Interviewer: What is the target?

Designer: A carboxymuconolactone decarboxylase-like domain-containing protein from Actinomycetes, paired here with an antibody Fv. Every structure and binding effect we discuss is inferred by computation, not observed.

Interviewer: The target reads: MTQTTDLNSLLAQIKTDRGVVHPNLAISARFDPPLLEQFHTSYMHAVHRNETLDRKTKELIMLSADAAVYFTYGCKFHIGEALRHGATVEEISAALELVGLVGGFHVPMMAFPLLAEVLDTDEFAHIRQSWPEPPSTEG

The starting heavy and light chains read: VH: EVQLVESGGGLVQPGGSLRLSCAASGFTFSDDYMHWVRQAPGKGLEWVGWIYPSNGYTDYADSVKGRFTISADTSKNTAYLQMNSLRAEDTAVYYCARRTFMAMYWGQGTLVTVSS VL: DIQMTQSPSSLSASVGDRVTITCRASQDIKDYLAWYQQKPGKAPKLLIYSADFLDSGVPSRFSGSGSGTDFTLTISSLQPEDFATYYCQQLKRLPWTFGQGTKVEIK

Structure prediction before any mutation:
Amino acid sequence: MTQTTDLNSLLAQIKTDRGVVHPNLAISARFDPPLLEQFHTSYMHAVHRNETLDRKTKELIMLSADAAVYFTYGCKFHIGEALRHGATVEEISAALELVGLVGGFHVPMMAFPLLAEVLDTDEFAHIRQSWPEPPSTEG
Amino acid sequence: EVQLVESGGGLVQPGGSLRLSCAASGFTFSDDYMHWVRQAPGKGLEWVGWIYPSNGYTDYADSVKGRFTISADTSKNTAYLQMNSLRAEDTAVYYCARRTFMAMYWGQGTLVTVSS
Amino acid sequence: DIQMTQSPSSLSASVGDRVTITCRASQDIKDYLAWYQQKPGKAPKLLIYSADFLDSGVPSRFSGSGSGTDFTLTISSLQPEDFATYYCQQLKRLPWTFGQGTKVEIK
């Protein structure tokens, strides 16, 4: 059993369990594979197995935490997951409002464009169509 | 290990029907969009439709809308493509694919030939 | 429908060459673009997602770039196993359209 074989198996398992492996995770895994394995196990427990919070609530928390640390990739990913699990635009907006109160106004200034971008895909067209058009203004 | 195995392909006459299956393993079937994509012999890839198995939401390409129906049985981890009113231009290899976020992972494909 | 146009339709190259394939969308798709490799008789295989994120297990000689309407797949040093057909796909607007493909052949 070699370190290289163990790492490849770990990355394959993460890809199976989560759908993708971020390139930064693959790079980070070369430095501390046991830590990555522990994090992945914790992720699977917290997100999929622990049912104390419903999935919508978990996704609102995770998108907010990612917004607060300016991890735009994760924030966009978890906005999508929140919508898939029944979060409304108003609920996501409310979560980002709270993050702005505690973490500073620049957080929602960064994160609201991510919400708008996710809503502007046809995966979520049914949600976008029910969202009122903002009033027109002359530029 | 994620595996997607398509089956049910074969020769069918124009106007006929055929049902394809995509048996999935190695992931939580209800959490991922399942796609059908086809490739006519010697041609490029054409998206056919998708399903989100947990709630049954589907959508289709205009070329097949009204003739093809996608369904899923989460107890069997299987997606289906029911093809009705088949035409010669439906001749293709049909792939199922799993999508999570922006990643799409493909099965081996099954050949459907529509010919008299 | 968003039309995806690949250039070139085919190319011939030698092992070790740098290969560049482009994909142009008829509308702004931001970074909602994937690249696939397909060998004869095989299913497509994901290379790049979100325009420039390398899928795990894909060799680092592959890279993607671009956003908006113009995208590029680059193979920095072509290997024998890279002779295949390459497709882009947009994932912003239904239907999820593919480019027509680029065949990379041995010179």

Where is the site?

Designer: Numbering sequentially along each chain, it spans the target's Lys15 to Pro23, a patch around Tyr73 and Phe77, and an acidic stretch from Glu117 to Glu123.

Interviewer: The first step is light L91F, in CDR-L3. What happens?

Designer: The predicted effect is positive, so this becomes the current lead. Leu91 has no steady target contact, and Phe91 only grazes the target's Thr121. The contacts do little to explain the gain.

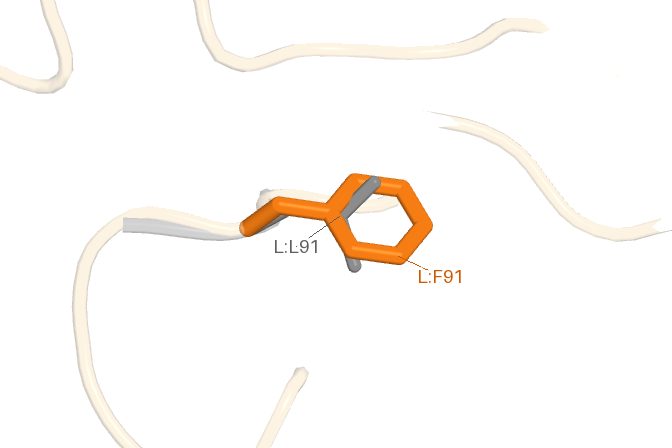
Light L91F, with no target residue near enough to draw; close-ups show old side chains gray, new ones orange and target residues blue. In every panel, a dashed line is a polar contact in that particular model; the text goes by what most predictions agree on, which may be fewer bonds.

Interviewer: What about light D55Y, in CDR-L2?

Designer: It comes out far behind in the prediction. Asp55 forms a salt bridge with the target's Lys15, while the tyrosine variant has no reliable placement. Losing the negative charge, adding bulk, or both may be responsible.

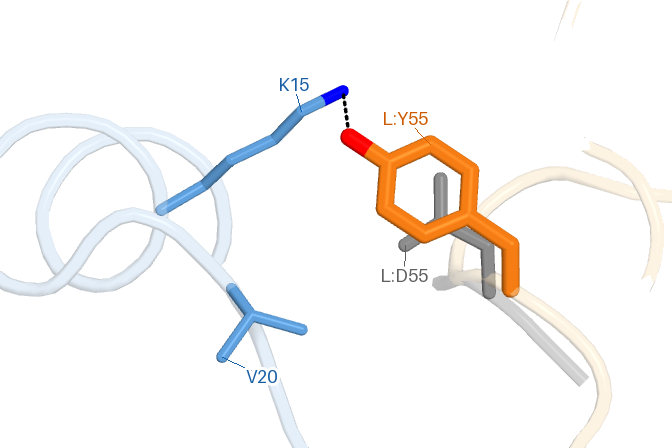
Light D55Y beside target Lys15 and Val20.

Interviewer: And light S56W+R93L?

Designer: The pair is predicted to diminish binding sharply. Ser56 in CDR-L2 only brushes the target, but Arg93 in CDR-L3 salt-bridges target Asp120 and Asp122 and hydrogen-bonds to the Asp120 backbone. Leucine can do neither. I suspect that loss, though the variant's position is uncertain and the tryptophan could contribute.

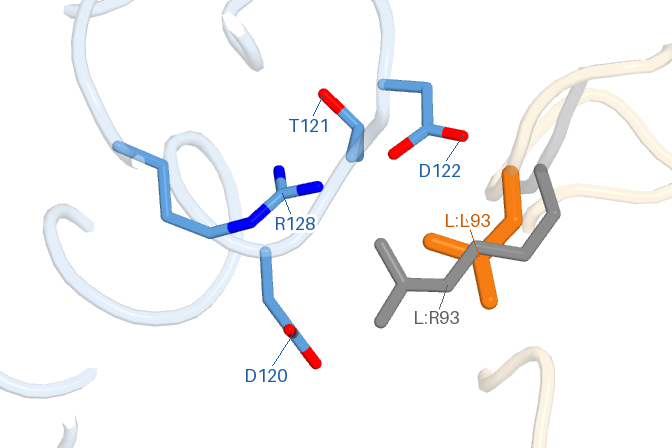
Light R93L with target Asp120, Thr121, Asp122 and Arg128.

Interviewer: How does light Y49K+F53A fare?

Designer: The predicted effect is strongly negative, and no dependable pose emerges. Framework Tyr49 hydrogen-bonds to the target's Val21 backbone, and Phe53 in CDR-L2 rests against target His22, Pro23 and Tyr73. Removing both rings probably strips away too much packing surface.

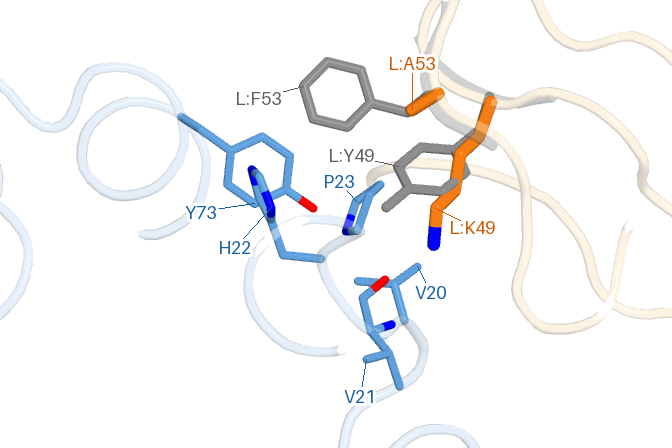
Light Y49K+F53A overlaid on the earlier pose, near target Val20 to Pro23 and Tyr73.

Interviewer: What comes of heavy Y33T + light L94A?

Designer: That comes out behind in the prediction. Tyr33 in CDR-H1 packs against and hydrogen-bonds to the target's Glu123, whereas the shorter threonine makes no lasting contact. Ala94 keeps leucine's backbone hydrogen bond and packing with target Asp122, so the heavy edit is the likelier cause.

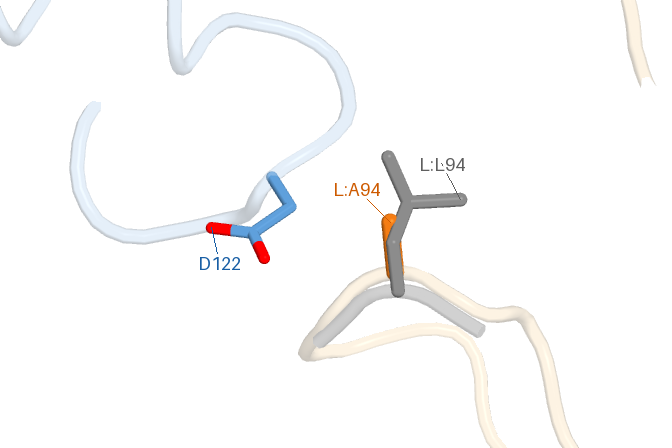
Light L94A next to target Asp122.

Interviewer: Take light R93K+L94P.

Designer: Together they are predicted to diminish binding greatly, leaving the arrangement unresolved. Lysine keeps the charge but lacks arginine's broad hydrogen-bonding group for engaging target Asp120 and Asp122. Proline has no backbone NH and constrains the loop, which could disrupt position 94's bond to Asp122. Either might matter.

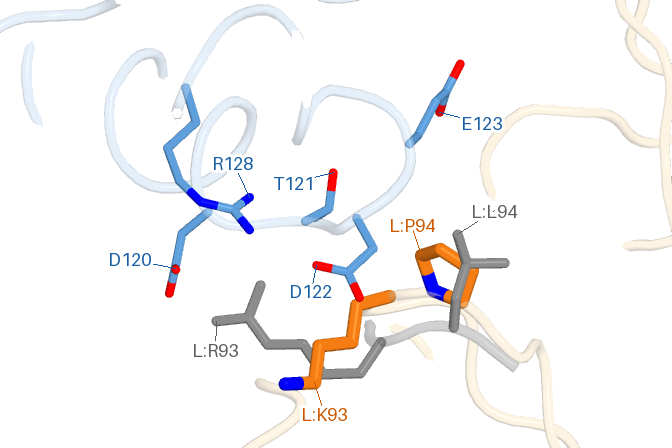
Light R93K+L94P overlaid on the earlier pose, near target Asp120 to Glu123 and Arg128.

Interviewer: What does heavy Y105P do, in CDR-H3?

Designer: It falls far behind in the prediction. Tyr105 lies against the target's Lys15 and Gly19, and the proline variant cannot be placed with confidence. Proline removes the aromatic surface and may also distort the base of the loop.

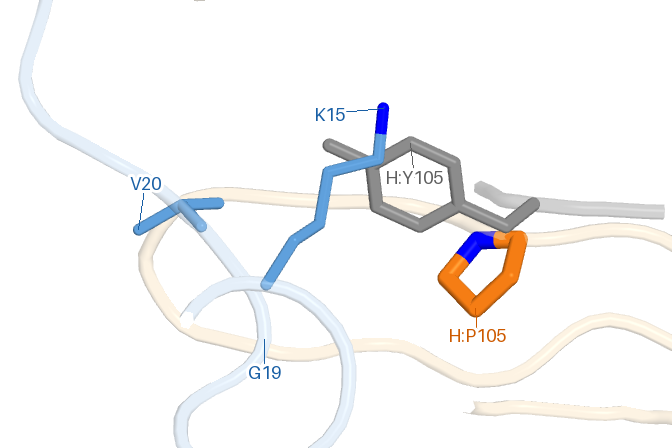
Heavy Y105P overlaid on the earlier pose, near target Lys15, Gly19 and Val20.

Interviewer: And light F53G+R93D?

Designer: The predicted effect is heavily negative, with no trustworthy pose. Glycine has no side chain to cover the target's His22, Pro23 and Tyr73. Aspartate puts a negative charge where arginine pairs with two target aspartates, so repulsion is plausible.

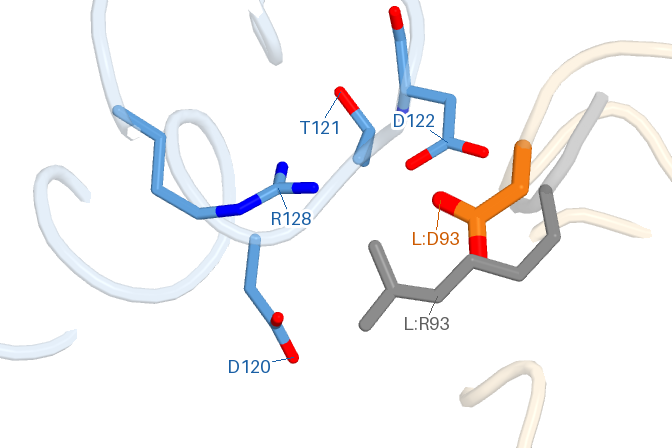
Light R93D overlaid on the earlier pose, near target Asp120 to Asp122 and Arg128.

Interviewer: How about light K92L, in CDR-L3?

Designer: It is predicted to diminish binding. Leucine keeps the backbone bond to target Asp122 and the packing on Thr121, but gives up lysine's salt bridge to Asp120. Light Lys30 picks up that partner, yet CDR-L1 loses its salt bridge to target Lys76 and hydrogen bond to Glu117. The charge at 92 may help position the neighboring loop.

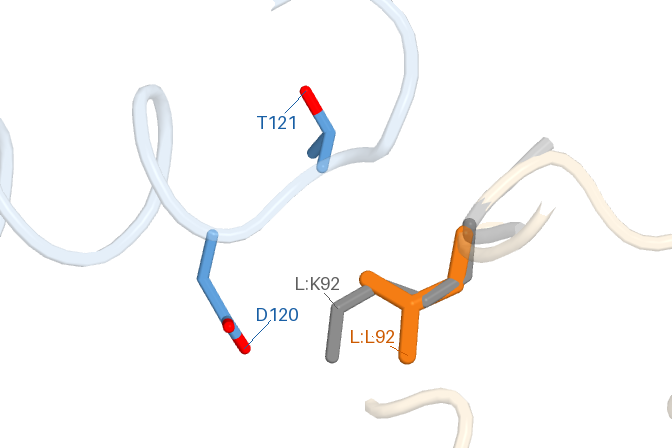
Light K92L beside target Asp120 and Thr121.

Interviewer: What follows from light L54I, in CDR-L2?

Designer: The predicted effect is neutral, and the current lead stays. Both similar side chains make only glancing contact with the target's Pro23.

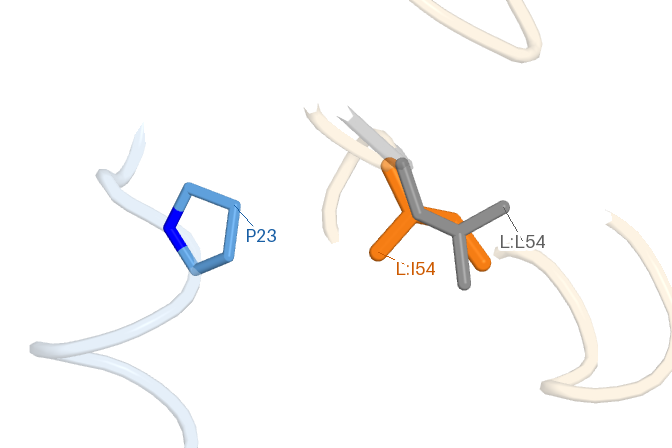
Light L54I near target Pro23.

Interviewer: Consider heavy Y33R + light S56Y.

Designer: The predicted effect is negative, despite new contacts. Tyr56 reaches the target's Asn8 backbone, Leu11 and Val21. Arg33 replaces tyrosine's hydrogen bond to target Glu123 with a salt bridge, but sits close to target Arg84, where like charges may repel. Light Lys92 also loses its packing on target Thr121. Neither edit can be singled out.

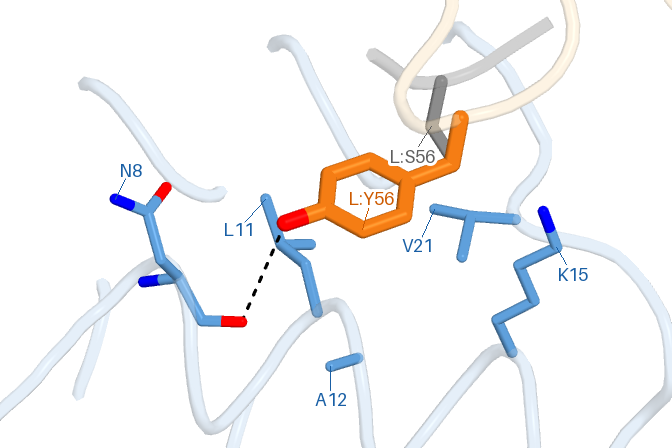
Light S56Y with target Asn8, Leu11, Ala12, Lys15 and Val21.

Interviewer: And heavy F101L + light Y32L?

Designer: This pair comes out behind in the prediction. Phe101 in CDR-H3 touches the target's Tyr73 and Phe77, while leucine keeps only Phe77. In CDR-L1, Leu32 loses tyrosine's hydrogen bond and packing with target Glu117 and scarcely reaches Thr121. Other links to target Thr16 and Lys76 vanish too. Leucine may be too small at either position.

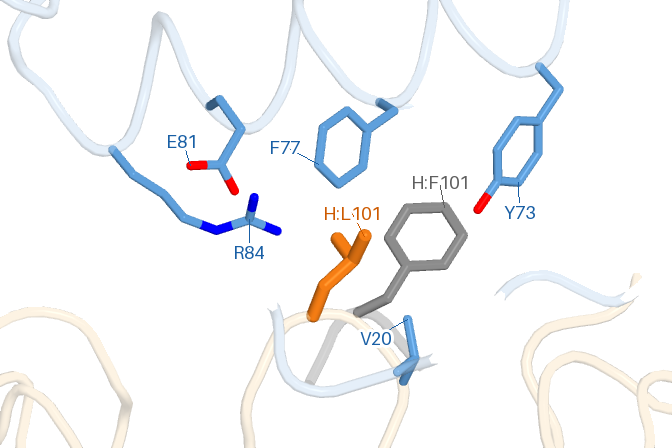
Heavy F101L among target Val20, Tyr73, Phe77, Glu81 and Arg84.

Interviewer: What of heavy R98K+T100V, both in CDR-H3?

Designer: They are predicted to diminish binding. Valine keeps threonine's contact with target Gly19 and adds Val20, but lysine loses arginine's hydrogen bond to the target's Thr16 backbone. Farther away, light Tyr32 lets go of target Glu117, and heavy Tyr52 of Arg84. Those losses seem to outweigh the extra packing.

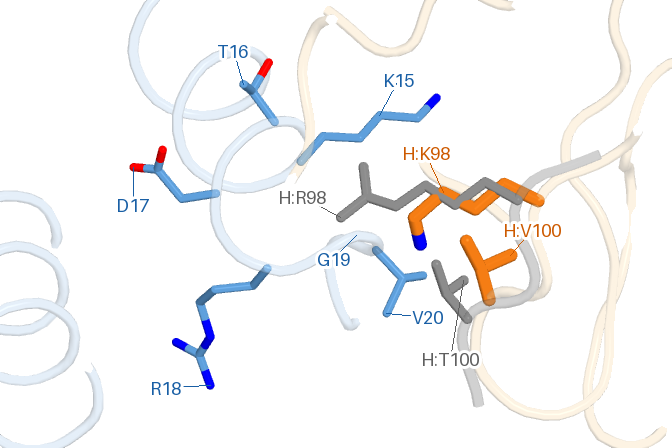
Heavy R98K+T100V along target Lys15 to Val20.

Interviewer: Where does light F53N+R93G land?

Designer: Far behind in the prediction, without a convincing placement. Polar asparagine is probably a poor substitute for phenylalanine against target Pro23 and Tyr73, and glycine cannot supply arginine's salt bridges to Asp120 and Asp122. Their separate costs are unknown.

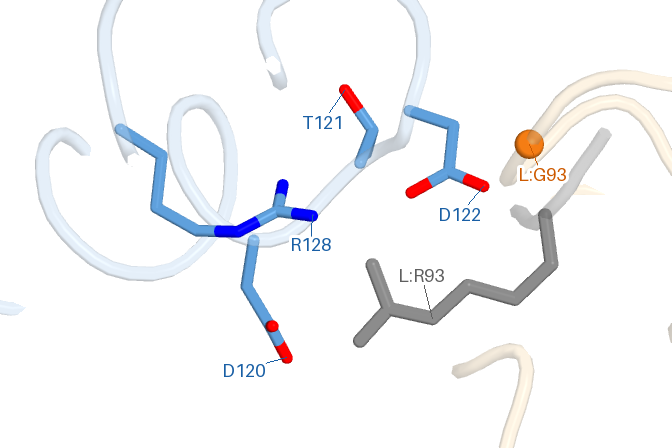
Light R93G overlaid on the earlier pose, near target Asp120 to Asp122 and Arg128.

Interviewer: How does light F53L+L94T compare?

Designer: It is predicted to boost binding, and becomes the current lead, alongside light L91F. Leu53 retains the packing on target His22, Pro23 and Tyr73, so a ring seems unnecessary there. Thr94 keeps the backbone bond to target Asp122 and adds a side-chain hydrogen bond. Heavy Tyr57 gains contact with target His126, while light Lys92 and Trp96 lose some packing. The new bond is a plausible explanation, but the edits share the credit.

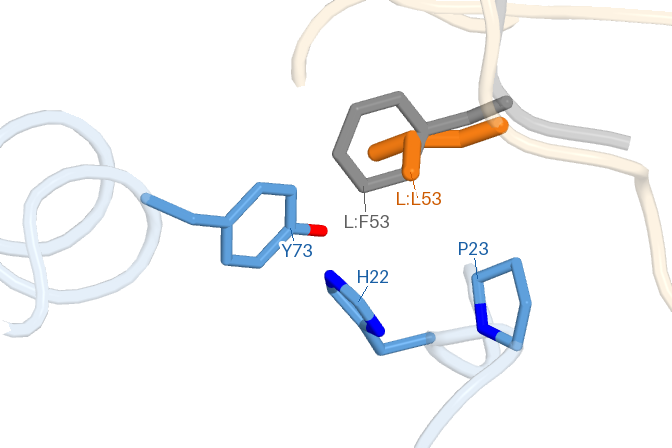
Light F53L against target His22, Pro23 and Tyr73.

Interviewer: And heavy S54D + light Y32W?

Designer: Predicted binding is essentially unchanged, so neither edit is kept. Position 54 in CDR-H2 has no steady target contact either way. Trp32 preserves tyrosine's hydrogen bond to target Glu117 and its packing, adding Val118 with no evident benefit.

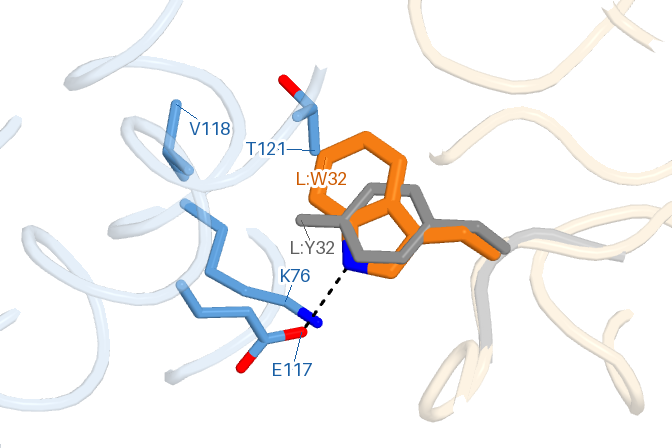
Light Y32W with target Lys76, Glu117, Val118 and Thr121.

Interviewer: What happens with heavy R98L + light R93Y?

Designer: The predicted effect is severely negative, and the pose is unreliable. Leucine cannot make arginine's hydrogen bond to the target's Thr16 backbone, and uncharged tyrosine cannot salt-bridge Asp120 or Asp122. Both ends of the site probably lose an anchor.

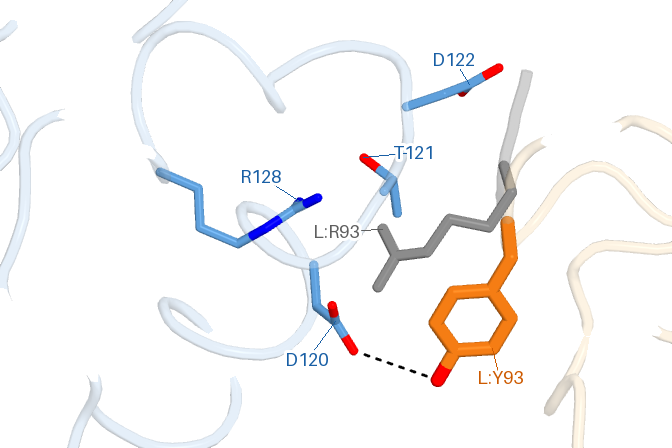
Light R93Y near target Asp120 to Asp122 and Arg128.

Interviewer: Which design is best overall?

Designer: The one carrying light F53L+L91F+L94T. It comes out far ahead of the start in the prediction, with moderate confidence in its interface.

Its sequences are: VH: EVQLVESGGGLVQPGGSLRLSCAASGFTFSDDYMHWVRQAPGKGLEWVGWIYPSNGYTDYADSVKGRFTISADTSKNTAYLQMNSLRAEDTAVYYCARRTFMAMYWGQGTLVTVSS VL: DIQMTQSPSSLSASVGDRVTITCRASQDIKDYLAWYQQKPGKAPKLLIYSADLLDSGVPSRFSGSGSGTDFTLTISSLQPEDFATYYCQQFKRTPWTFGQGTKVEIK

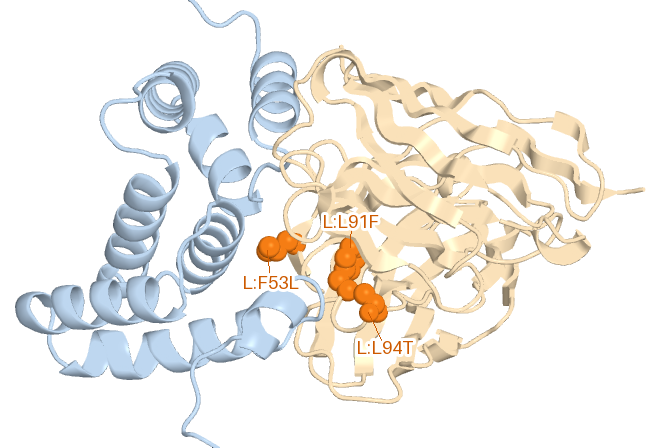
The final complex, target pale blue and binder pale orange, with changed side chains as orange spheres.

Interviewer: So what does this target want from a binder?

Designer: At the target's Asp120 and Asp122, the predictions favor positive charges and hydrogen-bond donors: light Lys92, Arg93 and Thr94. Every variant replacing Arg93 fares badly, though each includes another edit. Light 91 does better as phenylalanine than leucine. Target Glu117 suits a hydrogen-bonding aromatic at light 32, and Glu123 suits heavy Tyr33.

Around target Lys15 to Gly19, they favor light Asp55, heavy Tyr105 and probably heavy Arg98. The surface around target Pro23, Tyr73 and Phe77 appears to want hydrophobic cover: leucine or phenylalanine at light 53, and heavy Phe101, with light Tyr49 alongside.

They argue against removing those charges, putting tiny or polar residues at light 53, and introducing proline at heavy 105 or, less certainly, light 94. Extra contacts alone do not ensure better predicted binding.